# A minibinder against a DUF222 domain-containing protein

The surface that the binder covers is a short loop, made of arginines, a proline and a histidine, together with neighbouring helices that mix acidic and hydrophobic side chains. It belongs to the target, a DUF222 domain-containing protein from Frankiaceae. The binder is a helical miniprotein of 89 residues.

Target sequence: MHTNSRPDVETVETLLCKARRHGAGAPELARHRPDLVDLLNPPDGTSPKARALLAERIIRAAIDRLDPPADQAMRTLFGLTADTRRKSVAYRRDEAAYLMSITPGAFRRPHREGSMILDIAFEIVTADCPQR

Starting binder: MSVKEELEEAKRAFRRGPHPATFERLTEEQREKIREFIERAKREGVPVDKDDVFYYAAYLVGVHGLKGRDRQIALDKLAEEVDKIVAEV

In silico complex, binder last:
Amino acid sequence: MHTNSRPDVETVETLLCKARRHGAGAPELARHRPDLVDLLNPPDGTSPKARALLAERIIRAAIDRLDPPADQAMRTLFGLTADTRRKSVAYRRDEAAYLMSITPGAFRRPHREGSMILDIAFEIVTADCPQR
Amino acid sequence: MSVKEELEEAKRAFRRGPHPATFERLTEEQREKIREFIERAKREGVPVDKDDVFYYAAYLVGVHGLKGRDRQIALDKLAEEVDKIVAEV
Repeated sequence: MHTNSRPDVETVETLLCKARRHGAGAPELARHRPDLVDLLNPPDGTSPKARALLAERIIRAAIDRLDPPADQAMRTLFGLTADTRRKSVAYRRDEAAYLMSITPGAFRRPHREGSMILDIAFEIVTADCPQR
Repeated sequence: MSVKEELEEAKRAFRRGPHPATFERLTEEQREKIREFIERAKREGVPVDKDDVFYYAAYLVGVHGLKGRDRQIALDKLAEEVDKIVAEV
């Protein structure tokens, strides 16, 4: 991202989709998705661990703005709860689908999983206020 | 424009902005356009599944209004109608 204000929604959405594989917890972001960490928190000399922690907070804040049950489903999908942190993406999708009272196949549709991830990306990009 | 090109544009449009939040029902004109899209895909040999048709339908309906729950409800309704059309054709 070249500006000091907002990353591109499409880039954020794409990297969030890739982050599903290992989750969006700070250790997983630092290890597997430094590109997403850099997009959300450009390198400034602080430690990679600190930058990944801030990136996780940005993602959590965006998820917290979704209406239930999407917020809970997205925390689950991205491994941001204690019982999902080290689980496979397949397990996390099954749990997210259960939280939404739909089948895993129905969850993976663009109007469900896809739209919710896109909503997270919009919340990240449109947040002019500080990450919470 | 080819079906492939229309589908790619529909997918790009889906990612650019809010989608209808108050969608109630496809009009008969919209239903017919969706059926025609599916038939054109067959004629052009382009494999389309119900998710591809959903993207086309979302593009056809346009983009309106709200975020969050209202948007999700509208998209769920649209997907239900699309799935019925796909099953009928």

All structures and binding effects here come from computation, not measurement.

In the starting complex, binder helix 3 meets the target loop at Arg109, Pro110 and His111. Helix 4 runs along the same loop, pairing with target Arg109 and Arg112, and reaches Ser115 and Asp119. Helix 1 touches target Glu10, Glu13, Thr14 and Leu118.

Each round applies one or more substitutions to the reference, meaning the best design so far. Substitutions are always in the binder.

## The rim and helix 1

Round 1 combines Arg40→Glu in helix 2 with Val63→Glu in a loop. Neither original residue keeps up a contact with the target. In terms of predicted binding, the pair is neither a gain nor a loss. The glutamates make no lasting contact either, and the starting design remains the reference.

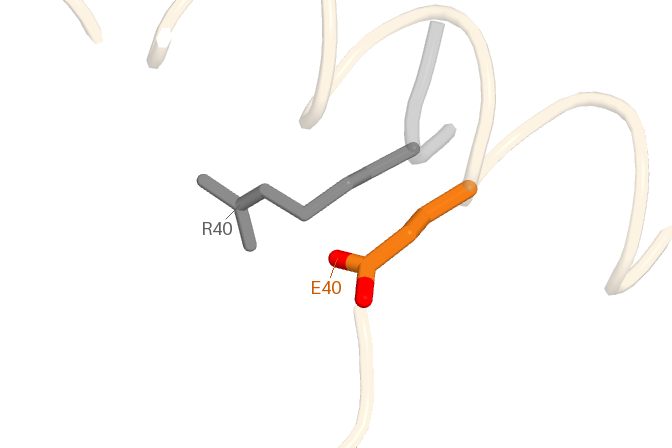
Arg40→Glu, with the old side chain gray and the new one orange; target residues, blue in close-ups, are too distant to appear here. These views use one predicted model apiece and draw its polar contacts as dashes; a bond that most other predictions lack is treated as absent in the text.

Round 2 makes Phe14→Trp in helix 1, where the phenylalanine rests against target Leu118, and Pro18→Leu at a loop position without stable contacts. The modelled hold on the target tightens. Trp14 grazes target Pro110, Ser115 and Leu118, Leu18 stays unengaged, and binder Arg15 loses its salt bridge to target Glu13. The broader indole ring may cover more surface, but its effect cannot be separated from the loop change. Both substitutions enter the reference.

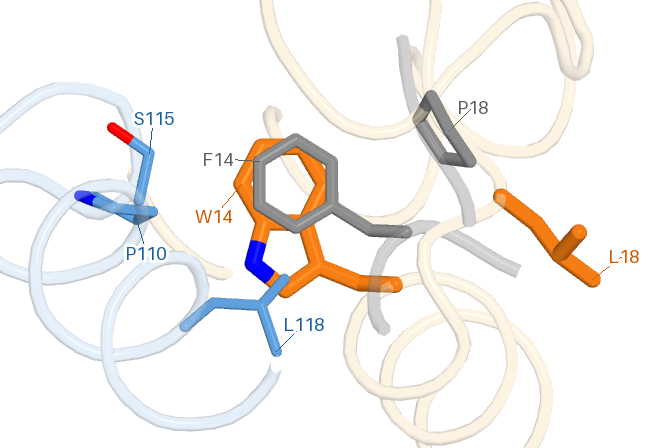
Phe14→Trp and Pro18→Leu, with target Pro110, Ser115 and Leu118.

## The target loop and its surroundings

Round 3 brings Tyr55→Ala in helix 3, with Leu75→Ile and Asp83→Asn in helix 4. Tyr55 lies against target Pro110, Leu75 lies against His111, and Asp83 forms a salt bridge with Arg109. The prediction classes this mutant as strongly affinity-reducing. No reliable bound arrangement emerges, so new contacts cannot be read. Losing a ring and a charge together plausibly weakens the grip on the loop, though the share of each substitution is unknown.

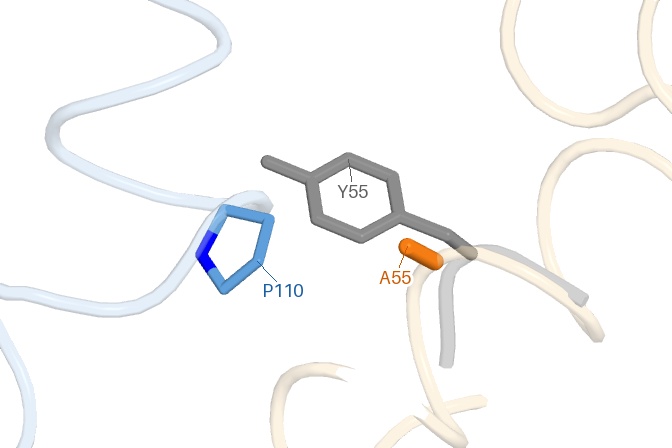
Tyr55→Ala laid onto the earlier design's pose, beside target Pro110.

Round 4 makes only Tyr55→Glu, replacing the ring on target Pro110 with a carboxylate. This binder is predicted to stick far worse than the reference, and it cannot be placed with confidence. Aromatic faces stack well on proline rings, and a flexible, charged side chain probably offers no equivalent.

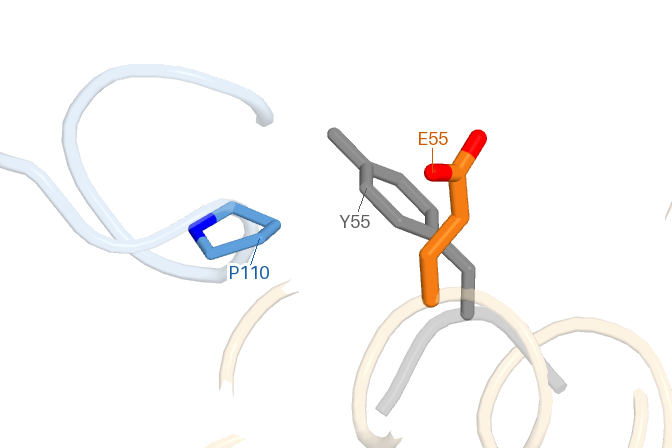
Tyr55→Glu superimposed on the earlier design's pose, with target Pro110.

Round 5 joins His19→Ile, Arg40→Glu and Leu66→Glu. In the binder's loops, His19 brushes target Leu118 and Leu66 leans on target Phe122, while Arg40 has no regular partner. For this trio, computed binding goes up. Ile19 still only brushes Leu118, neither glutamate holds a contact, and binder Trp14 settles against target Ser115. Better seating of Trp14 may outweigh the lost Phe122 contact, but no single substitution can take the credit. All three are carried forward.

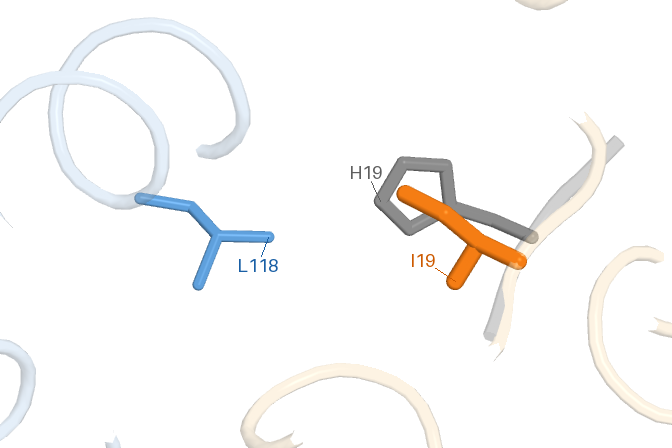
His19→Ile next to target Leu118.

Round 6 pairs Tyr55→Ser, at the contact with target Pro110, with Arg69→Lys in helix 4, where the arginine has no persistent contact in the reference. Given these substitutions, binding is expected to be greatly diminished. The complex has no dependable geometry. Serine keeps a hydroxyl but lacks the ring, which makes it the likelier cause, although the lysine is not tested separately.

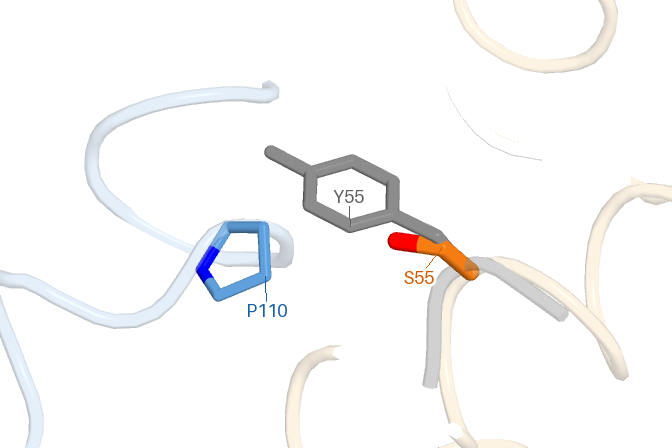
Tyr55→Ser beside target Pro110.

Round 7 makes Arg12→Ala in helix 1, trimming a side chain that just reaches target Glu10. For predicted binding, this is neither an advance nor a setback. Ala12 has no steady partner, which suggests that the glancing contact contributes little despite the opposite charges. The reference keeps Arg12.

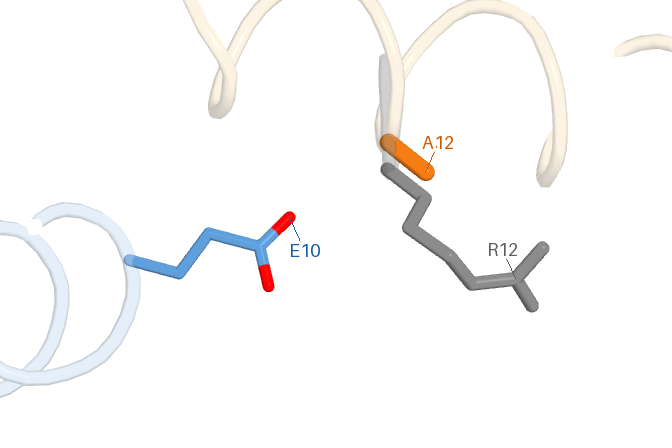
Arg12→Ala near target Glu10.

Round 8 tries Tyr55→Trp, a larger aromatic in place of the one on target Pro110. The modelled hold loosens sharply, and no trustworthy placement is found. Aromatic character alone is evidently insufficient. The site may require the particular size and shape of tyrosine, and perhaps its hydroxyl.

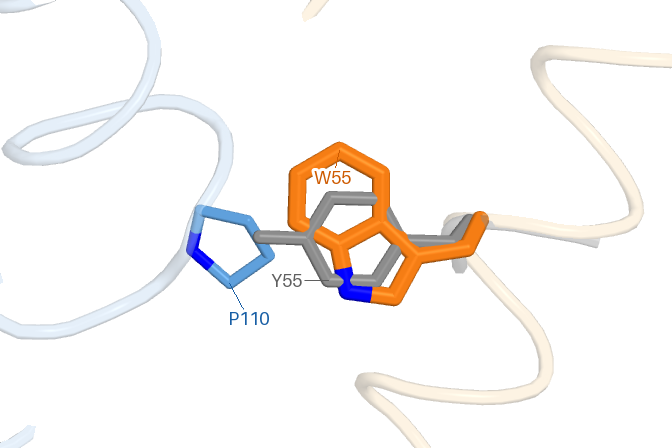
Tyr55→Trp with target Pro110.

Round 9 makes Phe54→Met in helix 3, where the phenylalanine covers both target Pro110 and His111. The mutant is computed to be affinity-reducing. Met54 retains only His111. Binder Trp14 trades target Ser115 for His111, and binder Arg71 gains a hydrogen bond to the Ser115 backbone. These adjustments apparently do not make up for a flat ring spanning both loop residues.

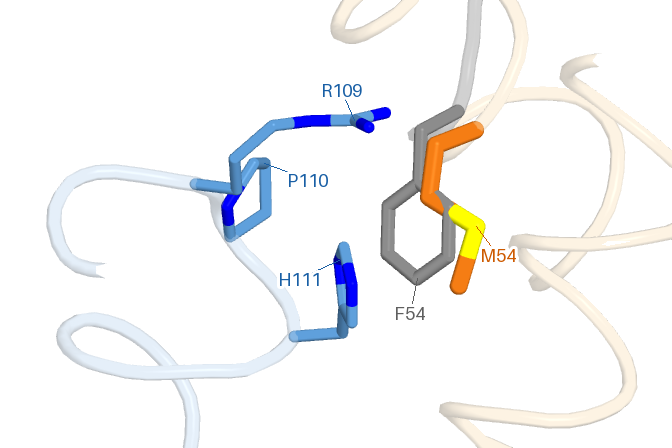
Phe54→Met with target Arg109, Pro110 and His111.

## Helices 3 and 4 and the loop between them

Round 10 combines Arg12→Tyr, Lys67→Leu and Ala79→Gln. Arg12 skims target Glu10, the loop residue Lys67 forms a salt bridge with target Asp119, and Ala79 in helix 4 sits against target His111. The resulting binder is predicted to stick much less well than the reference, and its position on the target is uncertain. Glutamine may crowd His111, and leucine cannot pair with a carboxylate; either could contribute.

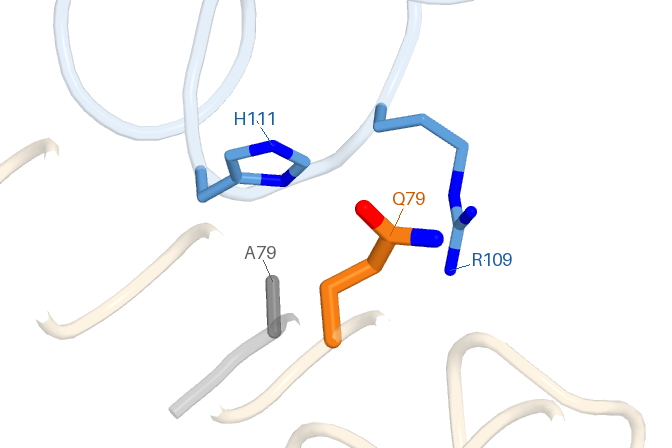
Ala79→Gln with target Arg109 and His111.

Round 11 makes Tyr55→Trp, Lys67→Leu and Asp76→Gln. The original residues supply, respectively, the packing against target Pro110 and the salt bridges to Asp119 and Arg112. Here computed binding goes down steeply, leaving no credible complex to inspect. Since Tyr55→Trp alone already causes a large predicted loss, the round says little about the value of either salt bridge.

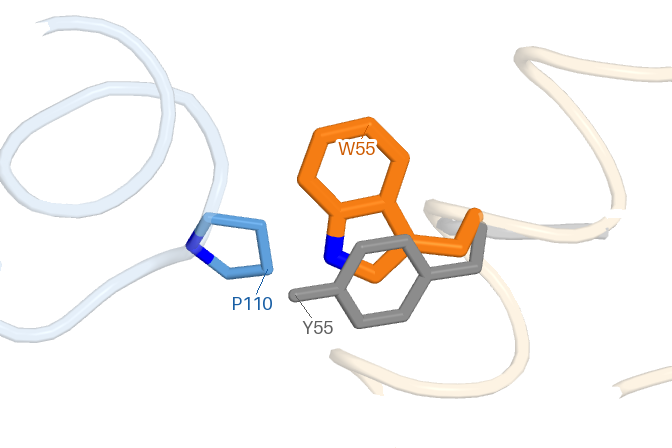
Tyr55→Trp laid onto the earlier design's pose, near target Pro110.

Round 12 makes Asp83→Ser, changing only the helix 4 partner of target Arg109. Binding is expected to be much diminished. Ser83 holds no contact; elsewhere, binder Ile19 settles on target Leu118 and Trp14 loses its packing against Pro110. A short, neutral side chain cannot offset the arginine's charge, so the missing salt bridge is the likely cause.

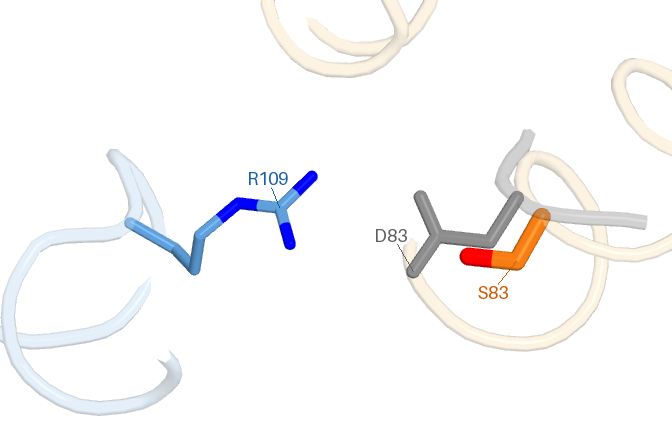
Asp83→Ser opposite target Arg109.

Round 13 couples Tyr55→Glu with Gln72→Leu in helix 4. Tyr55 rests on target Pro110, while Gln72 hydrogen-bonds to target Ser115 and the backbone of His111. In terms of predicted binding, this is a long step backward, with no well-defined bound position. Leucine's side chain cannot make those hydrogen bonds, but Tyr55→Glu is damaging enough alone to mask any such cost.

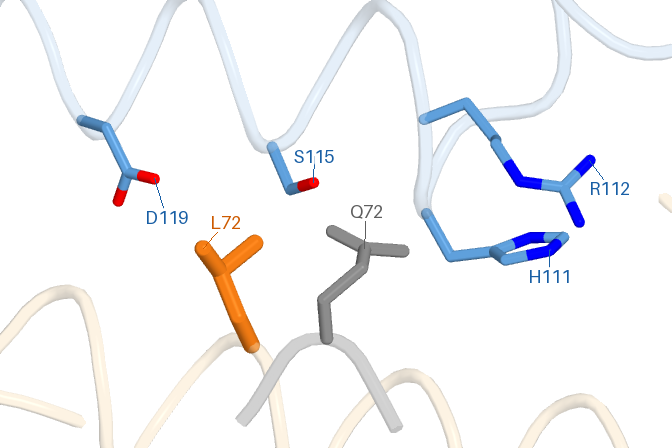
Gln72→Leu among target His111, Arg112, Ser115 and Asp119.

Round 14 makes Tyr55→Arg at the same contact with target Pro110. The predicted hold loosens greatly. Arg55 still lies against the proline, yet binder Trp14 loses target Ser115, and binder Arg16 loses its salt bridge to target Glu10. Touching the proline is apparently not the same as fitting it, and a positive charge may also sit poorly beside an arginine-rich loop.

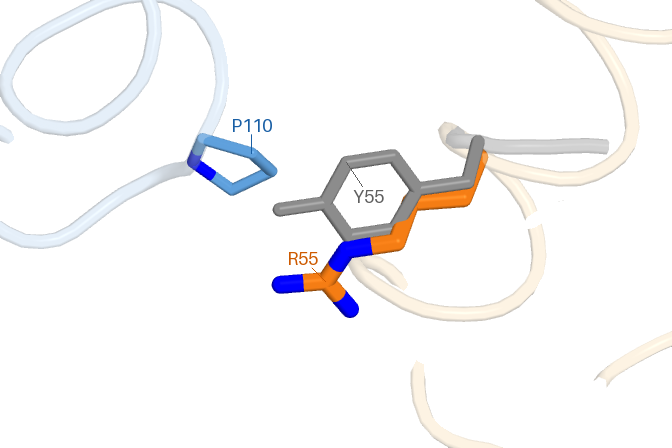
Tyr55→Arg beside target Pro110.

Round 15 brings Glu28→Asp, Lys50→Pro and Leu75→Val. Glu28 in helix 2 has no lasting contact, Lys50 in helix 3 lies against the like-charged target Arg109, and Leu75 now lightly touches target His111 and Ser115. The calculation classes the mutant as affinity-reducing. Asp28 remains unengaged, Pro50 just grazes Arg109, Val75 rests on His111, and binder Arg71 gains a hydrogen bond to Ser115. Proline and valine are both poorer helix formers than the residues they replace, which might outweigh any relief of charge repulsion.

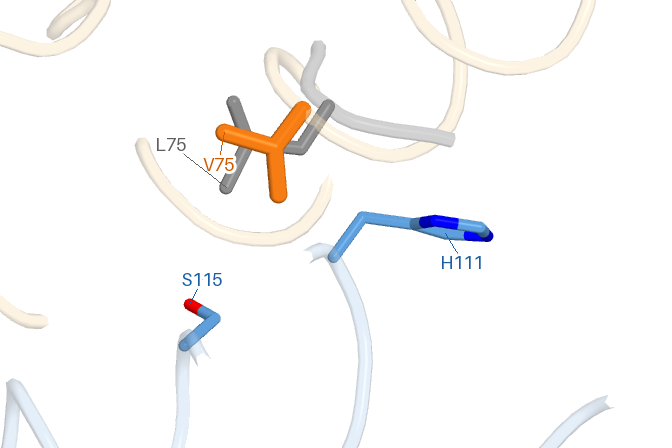
Leu75→Val with target His111 and Ser115.

Round 16 makes Arg16→His, Lys67→Arg and Leu75→Phe. Arg16 in helix 1 and Lys67 form salt bridges to target Glu10 and Asp119, respectively, and Leu75 skims His111 and Ser115. This binder is modelled as sticking far worse than the reference. His16 touches and hydrogen-bonds to Glu10, Arg67 lies on target Phe122, and Phe75 presses against His111 and Ser115. Both salt bridges are gone, and the added packing seemingly fails to compensate, though the phenylalanine's bulk could also be a liability.

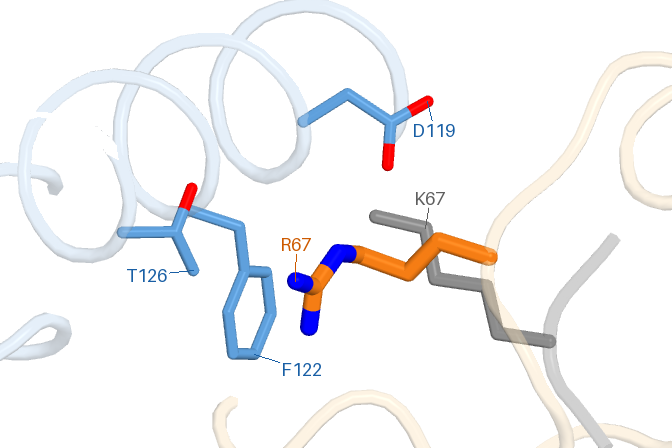
Lys67→Arg with target Asp119, Phe122 and Thr126.

Round 17 makes Val63→Glu alone, at a loop position with no sustained target contact. Predicted binding goes up, and the variant becomes the reference. Glu63 has no partner on the target either, but binder Lys67 gains contact with target Leu66, while Trp14 loses its packing against Pro110. The contacts do not clearly explain the gain. The same substitution belongs to the neutral pair in round 1, so its effect may depend on the surrounding sequence.

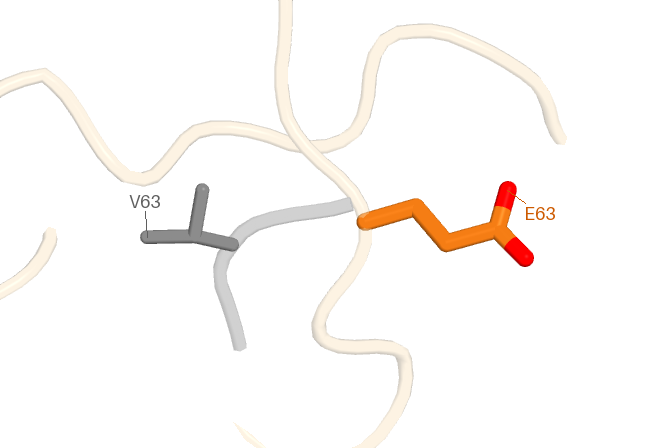
Val63→Glu, with no target residue near enough to be drawn.

Round 18 makes Asp83→Tyr, putting an aromatic ring in place of the carboxylate paired with target Arg109. Binding is expected to be severely diminished. Tyr83 lies against target His111 instead. As with serine, the salt bridge disappears, which supports the inference that this position needs negative charge more than contact area.

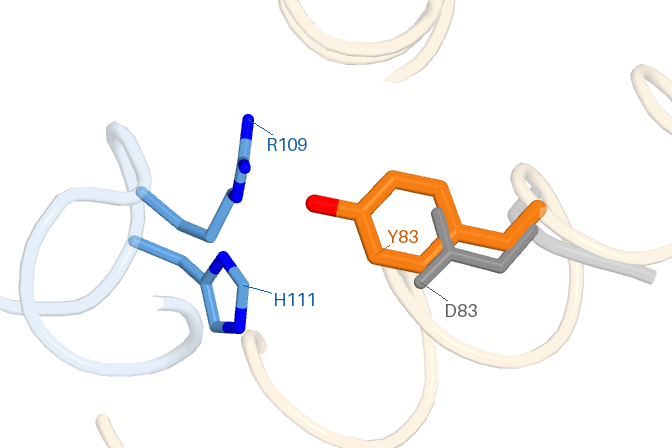
Asp83→Tyr with target Arg109 and His111.

## The interface as a whole

The best design is the reference from round 17, carrying Phe14→Trp, Pro18→Leu, His19→Ile, Arg40→Glu, Val63→Glu and Leu66→Glu. It is predicted to bind far better than the starting design, and its interface is modelled with confidence.

Final binder: MSVKEELEEAKRAWRRGLIPATFERLTEEQREKIREFIEEAKREGVPVDKDDVFYYAAYLVGEHGEKGRDRQIALDKLAEEVDKIVAEV

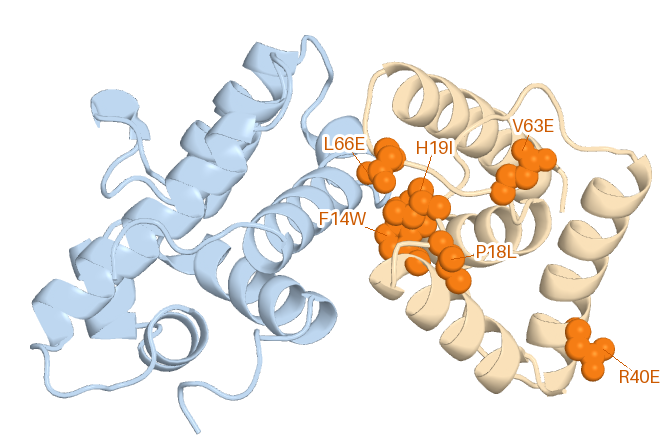
The final complex, with the target pale blue, the binder pale orange and the side chains that differ from the start as orange spheres.

The predictions favor a binder that grips the target loop with closely fitting aromatic rings and complementary charge. The clearest evidence comes from single substitutions, which support tyrosine at binder position 55 on target Pro110, phenylalanine at 54 across Pro110 and His111, and aspartate at 83 opposite Arg109.

Other contacts are present in the best design but not tested singly. Binder Asp51 and Asp76 pair with target Arg109 and Arg112, while binder Arg71 and Lys67 pair with target Asp119 and, in this design, Glu123. Binder Leu75 and the small Ala79 rest on target His111, whose backbone hydrogen-bonds to binder Gln72.

The predicted gains come from around this core: Trp14 on target Ser115, hydrophobic residues at binder positions 18 and 19, and glutamates at 40, 63 and 66 that make no steady contact. Of these, only Glu63 is shown to help as a single substitution. The predictions argue against replacing Tyr55, even with tryptophan, against exchanging Phe54 for a flexible chain, and against removing the charge at 83. More tentatively, they also disfavor trading salt bridges for bulk and putting poor helix formers into the interface helices.